Researcher: A binder here has to cover a surface of helices and loops where greasy side chains lie among polar groups, and burying a polar group without a partner is costly. The target is a sporulation initiation factor Spo0A C-terminal domain-containing protein from Eubacteriales.

The target sequence is MMTNKIYGLLSSLGITANYAGFFYVADAVSMAFSDTGNLLLVTKRLYPQIAKRYNTSAKNVERNIRTIINVAWENNPQLLVDLAQNPLPCKPTPSEFIAILTISLLHSESA

The starting nanobody is QVQLVESGGGLVQPGGSLRLSCAASGFTLSDALASWVRQAPGEGFEWVSSITKKGKTRDGDSAKGRFTTSRDDAKNTLYLQMSNLQPEDTGVYYCATIRFTRTRGLVISWGQGTQVTVSS

Here is the predicted structure of the unmutated complex.
């Protein structure tokens, strides 16, 4: 199940469900996995859709995702490098983070 | 300089076929997640299909059963073979790529688009 794989990746990065961003990122990755165009238009499409679902603002969605990225970068930056299959010059942006997780799942589920 | 150039669009009757091309320069296309995206007049972007670095394709609902995405690594070119075209397929078709680089992180590149018109 794709949802369980997303939750597993977030847990491996040290992110737990007590973070609002846990659910925002899980939804963002699920949407992008189902429709890759969402990776191309994160600010214009993903954030508004998630904000509507959780009755919040796109700005709040982005802020909570940045908090998640800080946690992941401090806890297990090597896992992010491994998932990206490329060195990361610095902490990823929200769009980069969503893309790293989504593209990793696309490659691992391509059997 | 990085560039994506689409071609192969045009006017076709319902039921017809077209093959779109997207020539990439300035980077290796097989290093990217490459996608076709379209935009109908007055509407937002619709994802058509993607191909991964390893060559696996994923299709949006509009493409399933009718469109085939492929990549020719020797020509550094992405293709979209469209069949059984209908008026609702009319729009501008773009190729877009997502890749990671050592110096800039994630890079997204877009082509200029090619017009596809399906009309009697």
């Amino acid at each position: 199940m794709m949802t369980n794989k997303i939750y597993g990746l977030l847990s491996s990065l040290g992110i737990t469900a007590n973070y609002a961003g846990f659910f925002y990122v899980a939804d963002a990755v699920s949407m992008a996995f189902s429709d890759t165009g969402n990776l191309l238009l994160v600010t214009k499409r993903l954030y508004p859709q998630i904000a509507k679902r959780y009755n919040t603002s796109a700005k709040n969605v982005e802020r909570n995702i940045r908090t998640i990225i800080n946690v992941a970068w401090e806890n297990n930056p090597q896992l992010l490098v491994d998932l990206a299959q490329n060195p990361l010059p610095c902490k990823p942006t929200p769009s980069e983070f969503i893309a790293i997780l989504t593209i990793s799942l696309l490659h691992s589920e391509s059997a | 300089q990085v560039q994506l150039v689409e071609s192969g669009g045009g006017l076709v009757q319902p039921g017809g076929s077209l093959r779109l091309s997207c020539a990439a320069s300035g980077f290796t296309l097989s290093d990217a997640l490459a996608s076709w995206v379209r935009q109908a007049p007055g509407e937002g972007f619709e994802w058509v299909s993607s191909i991964t670095k390893k060559g696996k394709t994923r299709d949006g609902d509009s493409a399933k059963g009718r469109f085939t995405t492929s990549r020719d690594d020797a020509k550094n070119t992405l293709y979209l073979q469209m069949s059984n075209l209908q008026p609702e397929d009319t729009g501008v078709y773009y190729c877009a790529t997502i890749r990671f680089t050592r110096t800039r992180g994630l890079v997204i590149s877009w082509g200029q688009g090619t017009q596809v018109t399906v009309s009697s």

Modeller: All structures and binding outcomes here are computed rather than measured. Numbering runs sequentially along each chain, not by an antibody scheme, and mutations are always in the binder.

Researcher: Take K53L with I108M. In CDR2, K53 rests against target H107, and in CDR3, I108 rests against target L40. How do they alter the interaction?

Modeller: The predicted interaction is greatly diminished. No reliable pose emerges, so neither mutation can be singled out, and the starting sequence remains the working design.

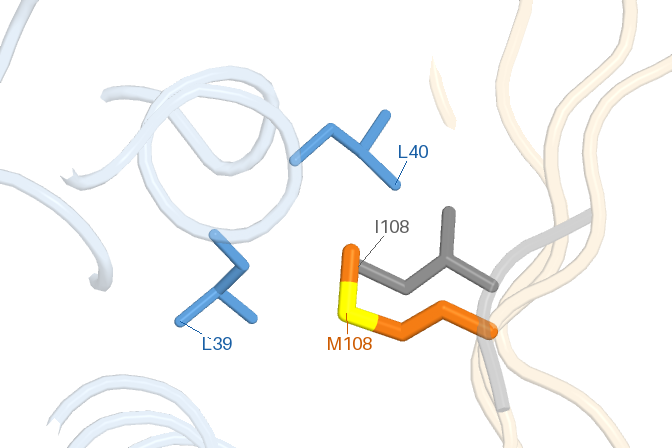
I108M beside target L39 and L40, with the old side chain gray, the new one orange and target residues blue. The close-ups each come from a single predicted structure, whose polar contacts are dashed; the text follows the consensus of the predictions, so the two can differ.

Researcher: Are R58A, F100I and R102L a gain in affinity? In CDR2, R58 hydrogen-bonds to the target's F33 backbone and touches its F33 and L106. In CDR3, F100 meets target N86 and I100, while R102 grazes N86 and P89.

Modeller: No, predicted affinity falls sharply, and the binder cannot be placed with confidence. Trimming two contacting side chains at once may remove too much packing.

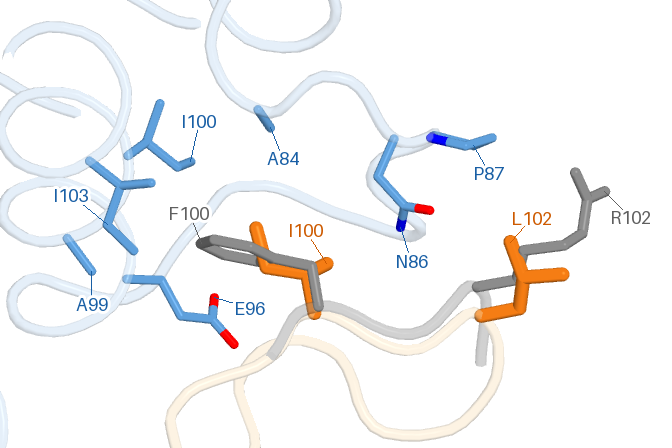
F100I and R102L, laid onto the earlier design's pose, near target N86, P87 and I100.

Researcher: K54 in CDR2 has no lasting contact with the target. Would K54Y make it bind any differently?

Modeller: Yes, more strongly in the prediction. The tyrosine lies against target H107, probably because a flat ring offers histidine a better surface than a mobile lysine does. K54Y enters the working design.

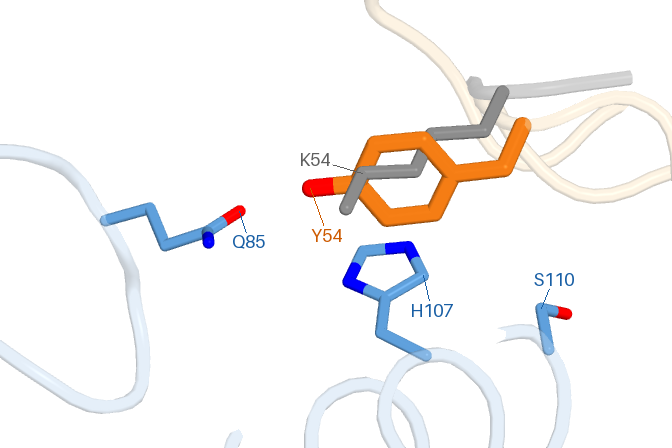
K54Y near target Q85, H107 and S110.

Researcher: Do L33F and T101L strengthen or weaken the complex? L33 in CDR1 contacts target T36 and I103, and the backbone of T101 in CDR3 hydrogen-bonds to target N86.

Modeller: They weaken the modelled complex greatly. The phenylalanine additionally reaches target L106, and binder W47 and S50 gain hydrogen bonds to target T36, but position 101 lets go. Losing its bond or crowding position 33 could be responsible. Neither mutation is kept.

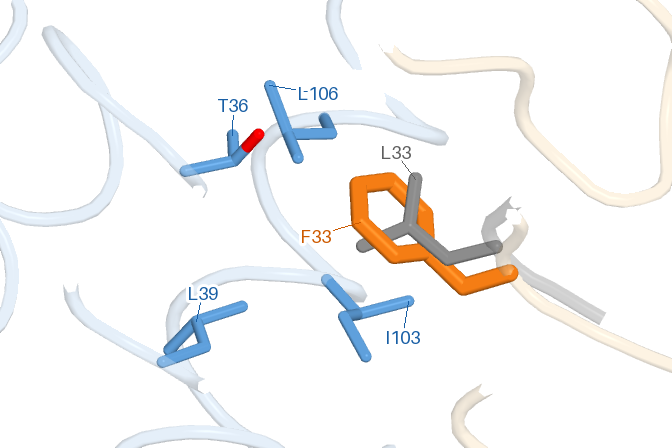
L33F among target T36, L39, I103 and L106.

Researcher: Is binding worse or better with T52I and G105N? T52 in CDR2 only brushes target L106 and H107, and G105 in CDR3 brushes target P89.

Modeller: Predicted binding is better, and both join the working design. The isoleucine settles against L106 and H107. The asparagine contacts target L88, C90 and E96, hydrogen-bonding to E96 and the C90 backbone. Binder W47 and S50 also bond to target T36. Both mutations plausibly fill underused space, though their shares cannot be separated here.

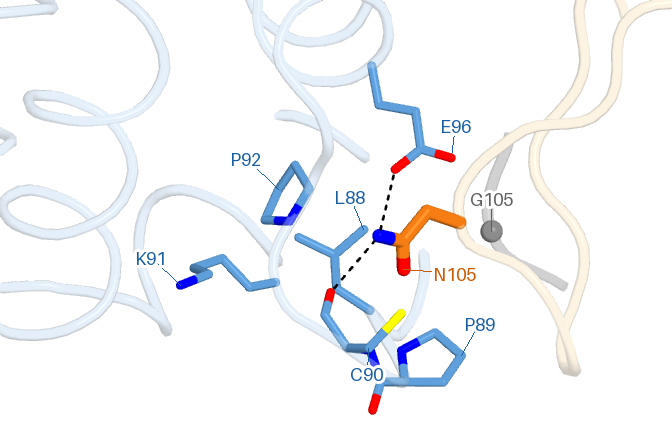
G105N beside target L88, C90 and E96.

Researcher: What's the likely effect of R58L, F100Y and L106V? R58 still holds target F33 and L106, F100 now covers target A84, N86, I100 and I103, and the binder's own L106, in CDR3, touches target E96.

Modeller: Likely a gain in binding, so all three carry forward. L58 keeps only target L106, the tyrosine keeps all but I103, and the valine stays on E96. Binder I108 picks up target L40 again. Leucine may suit its nonpolar neighbor better than arginine, but the contacts don't clearly explain the gain.

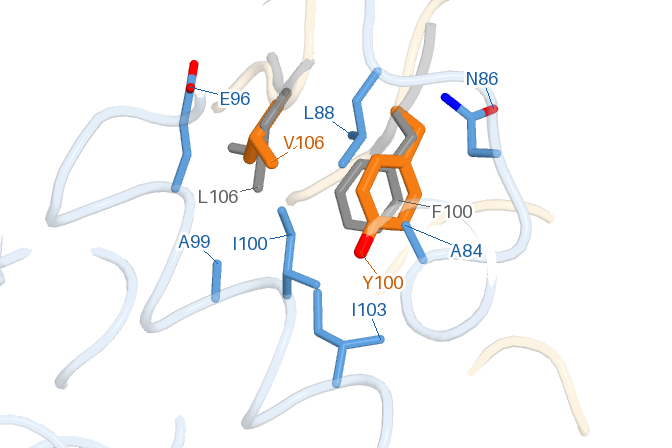
F100Y and L106V near target A84, N86, E96 and I100.

Researcher: How do L33F, Y100K and I108L alter the interaction? L33 now touches target T36, Y100 covers target A84, N86 and I100, and I108 touches target L40.

Modeller: The computed interaction is much diminished, with no dependable pose. Putting a charge in place of a ring on that largely nonpolar patch is one possible cause among the three.

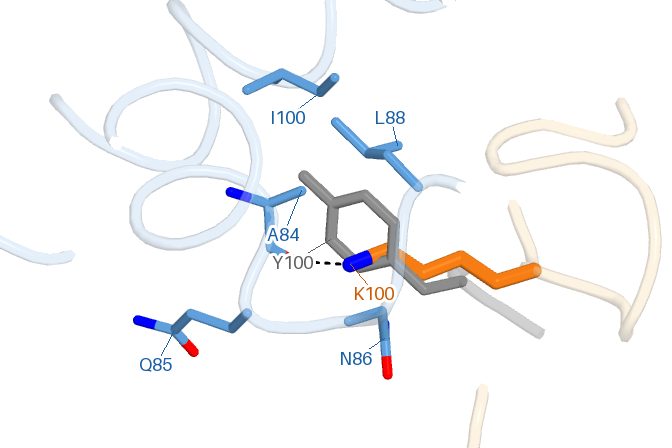
Y100K near target A84, N86 and I100.

Researcher: Do Y100F, N105G and V106L raise affinity? Y100 sits on that same patch, N105 bonds to target C90 and E96, and V106 touches E96.

Modeller: No, they reduce predicted affinity, and the working design stands. The phenylalanine contacts target N86, A99 and I100, and the leucine stays on E96. Glycine merely skims target P89 and E96, so the missing hydrogen bonds are a reasonable suspect.

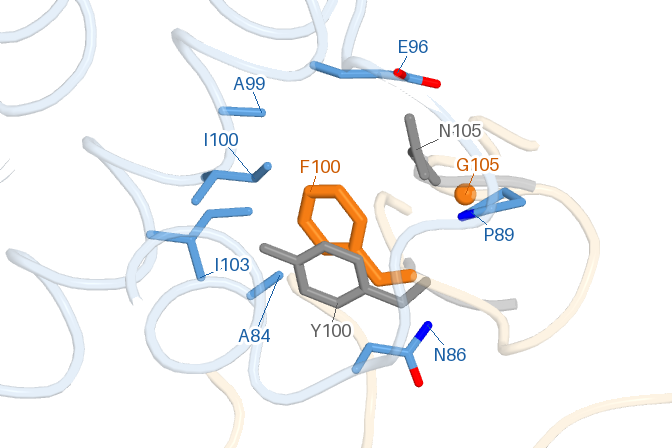
Y100F and N105G near target N86, P89, E96 and I100.

Researcher: S50 in CDR2 hydrogen-bonds to target T36. Would S50N change binding?

Modeller: Yes, it is predicted to bind far more weakly, with no trustworthy pose. Asparagine can also hydrogen-bond, but it is larger, which suggests that this spot needs serine's short reach.

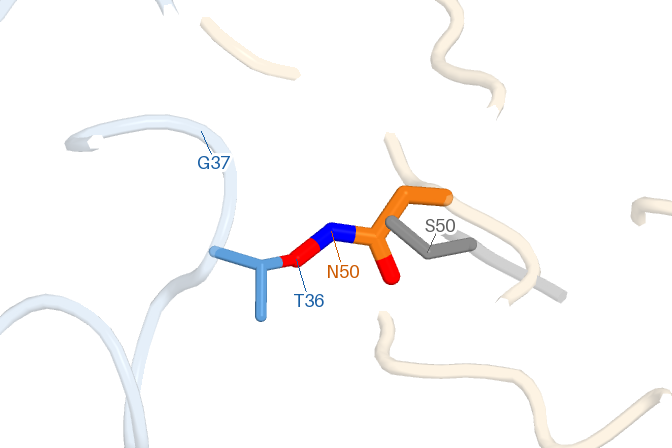
S50N beside target T36 and G37.

Researcher: Do R104Y, N105D and I108D strengthen or weaken the complex? R104 in CDR3 grazes target P89, N105 bonds to target C90 and E96, and I108 leans on target L40.

Modeller: They weaken it severely in the prediction, leaving the pose uncertain. Aspartate at 105 would lose the side-chain hydrogen-bond donor and face a like charge on E96, while at 108 it would put charge against leucine. Either could be costly.

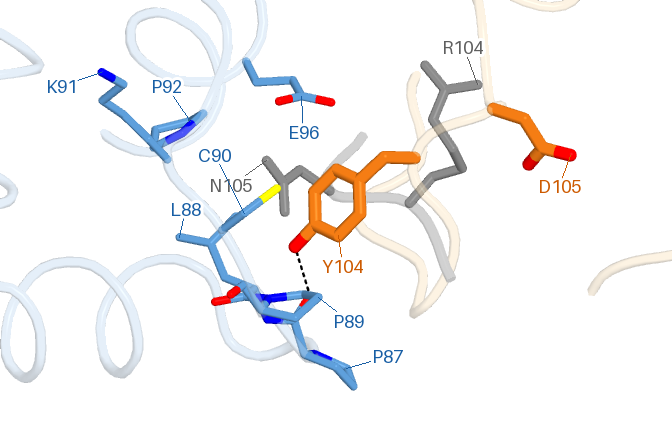
R104Y and N105D near target P89, C90 and E96.

Researcher: V106 rests on target E96. Is binding worse or better with V106L alone?

Modeller: Neither; predicted binding is about the same. Leucine makes the same contact, so either medium aliphatic side chain seems to fit. The working design keeps valine.

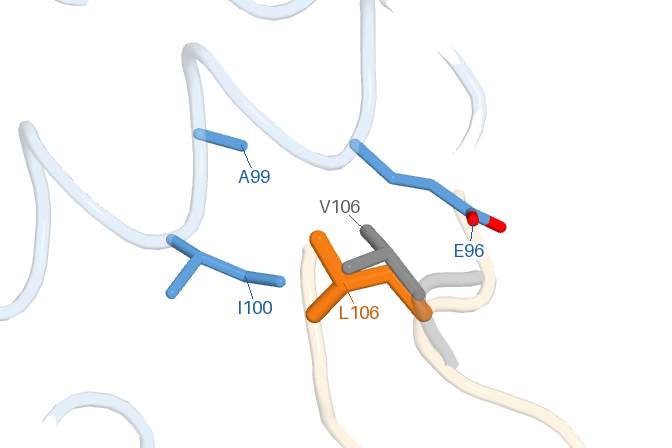
V106L beside target E96, A99 and I100.

Researcher: What's the likely effect of I52L, Y100F and N105G? I52 touches target H107, Y100 covers target A84, N86 and I100, and N105 bridges target C90 and E96.

Modeller: Likely a large loss in binding. The leucine adds target L106 and the phenylalanine adds target I103, but glycine gives up the hydrogen bonds. The extra nonpolar contact apparently cannot replace them.

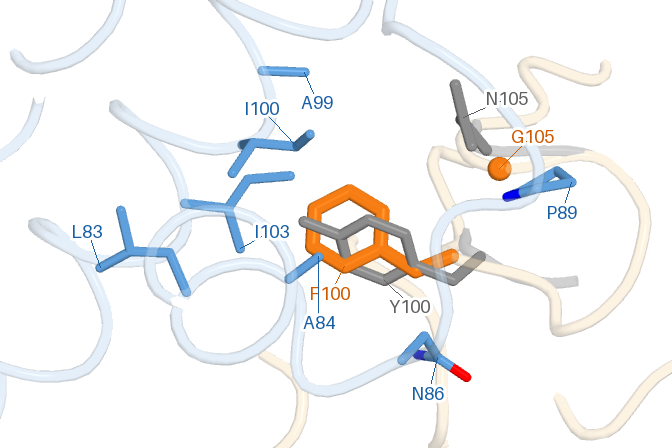
Y100F and N105G near target A84, N86, P89 and I100.

Researcher: K53 and Y54 both lie against target H107, and I108 against target L40. How do K53Y, Y54E and I108Y alter the interaction?

Modeller: It is greatly diminished in the model. Y53 keeps H107, but E54 loses contact, and Y108 only skims L40 and its surroundings. Removing the ring that helped at 54 and loosening the packing at 108 may both contribute.

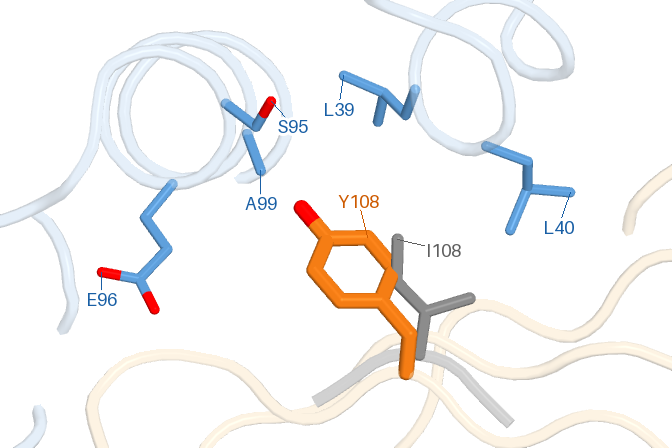
I108Y near target L39, L40, S95, E96 and A99.

Researcher: Are Y100M and V106W a gain in affinity? Y100 spans target A84, N86 and I100, and V106 touches target E96.

Modeller: No, predicted affinity drops steeply. Methionine retains only N86, while tryptophan spreads across target E96, A99, I100 and I103. Its bulk may intrude, or simply fail to make up for the ring lost at 100.

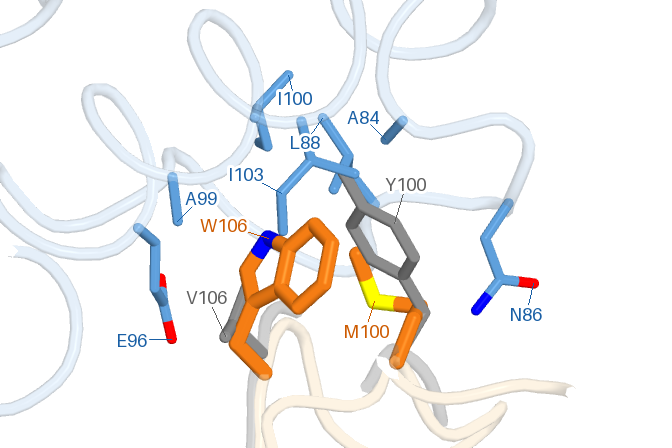
Y100M and V106W near target N86, E96, I100 and I103.

Researcher: S35 in CDR1 lightly touches target T36 and L40, and V106 sits on target E96. Would S35L with V106A bind any differently?

Modeller: Yes, much more weakly by prediction. The binder adopts a different pose, with L35 on target I103 and alanine hardly reaching E96. Adding bulk in one place and removing it in another may spoil the original fit.

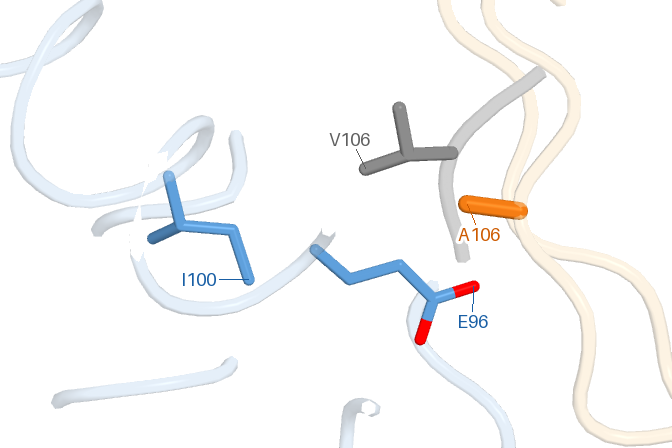
V106A near target E96 and I100.

Researcher: Do N105G and V106L strengthen or weaken the complex? N105 contacts target L88 and bonds to C90 and E96, and V106 also touches E96.

Modeller: They weaken the predicted complex greatly. Leucine contacts target E96 and A99, while glycine scarcely meets E96. Since V106L alone was neutral, this points to N105G, probably through its lost hydrogen bonds and packing. The contacts don't explain why the loss was smaller when Y100F came too.

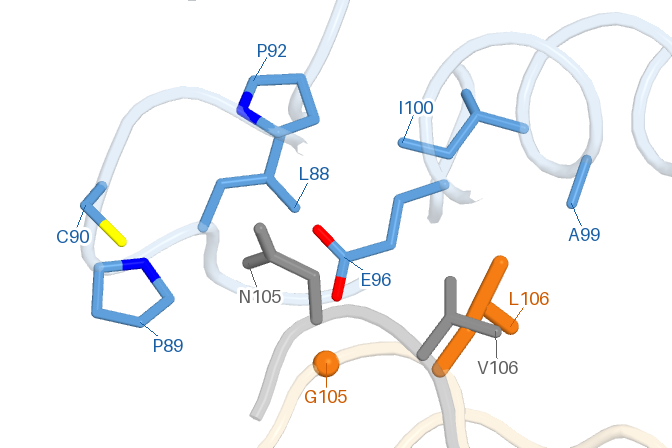
N105G and V106L near target L88, C90, E96 and A99.

Researcher: Y100 covers target A84, N86 and I100. Is binding worse or better with Y100W?

Modeller: Predicted binding is worse. Tryptophan keeps those contacts and adds target I103, so lost contact isn't the explanation. The larger ring may fit less comfortably, or tyrosine's hydroxyl may matter.

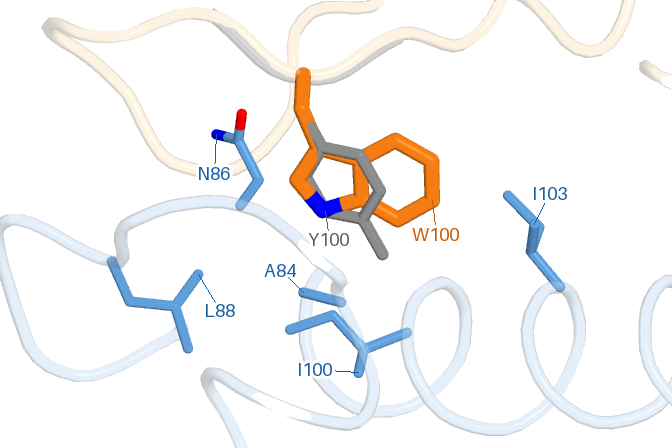
Y100W among target A84, N86, I100 and I103.

Researcher: What's the likely effect of L33F with L58V? L33 touches target T36, and L58 touches target L106.

Modeller: Likely a large loss in binding. The phenylalanine reaches target I103 and L106 as well, but valine seems too short to hold L106. Every design with L33F has fared badly, although it has never appeared alone.

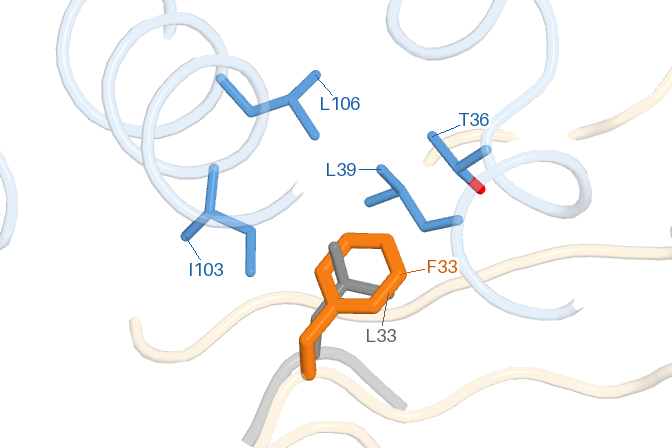
L33F beside target T36, L39, I103 and L106.

Researcher: How do S35Y, K56T and V106H alter the interaction? S35 grazes target T36 and L40, K56 in CDR2 rests on target S110, and V106 on target E96.

Modeller: The predicted interaction is greatly diminished, and no convincing pose appears. Crowding at 35 would fit the earlier design containing S35L, but the other mutations could also be responsible.

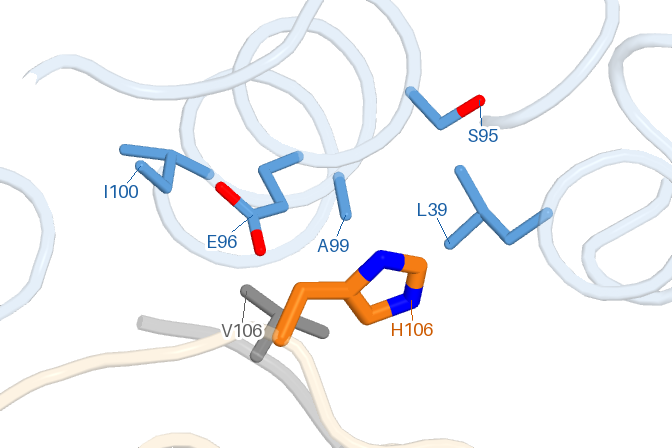
V106H, laid onto the earlier design's pose, near target S95, E96 and A99.

Researcher: Which design comes out best overall?

Modeller: The working design carrying T52I, K54Y, R58L, F100Y, G105N and L106V. It is predicted to bind far better than the start, and its interface is modelled with confidence.

Its sequence is QVQLVESGGGLVQPGGSLRLSCAASGFTLSDALASWVRQAPGEGFEWVSSIIKYGKTLDGDSAKGRFTTSRDDAKNTLYLQMSNLQPEDTGVYYCATIRYTRTRNVVISWGQGTQVTVSS

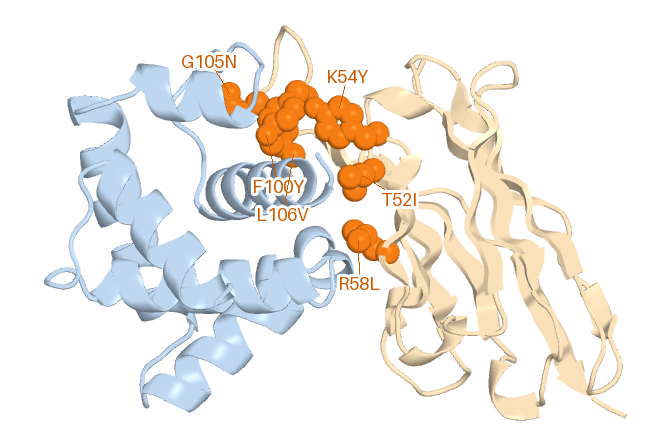
The final complex, with the target pale blue, the binder pale orange and side chains that differ from the start as orange spheres.

Researcher: What does this target want from a binder?

Modeller: The predictions favor close-fitting nonpolar surfaces with precisely placed hydrogen bonds. The clearest preferences are binder Y54 against target H107, S50 bonding to target T36, N105 bonding to target E96 and the C90 backbone, and tyrosine over tryptophan at 100, on target A84, N86 and I100. Valine or leucine serves at binder 106.

With less direct evidence, they favor binder I52 and K53 at target H107, L58 on target L106, and L33 on target T36. Binder A96, I98, I108 and framework W110 surround target L40, while framework F45 covers target L41 and W47 covers target D35 to G37.

The predictions argue against enlarging S50 or stripping N105 to glycine. From combined mutations only, they also discourage bulk at 33 and 35, charge at 100, 105 or 108, and a very small or very large side chain at 106. Touching more of the target does not by itself improve predicted binding.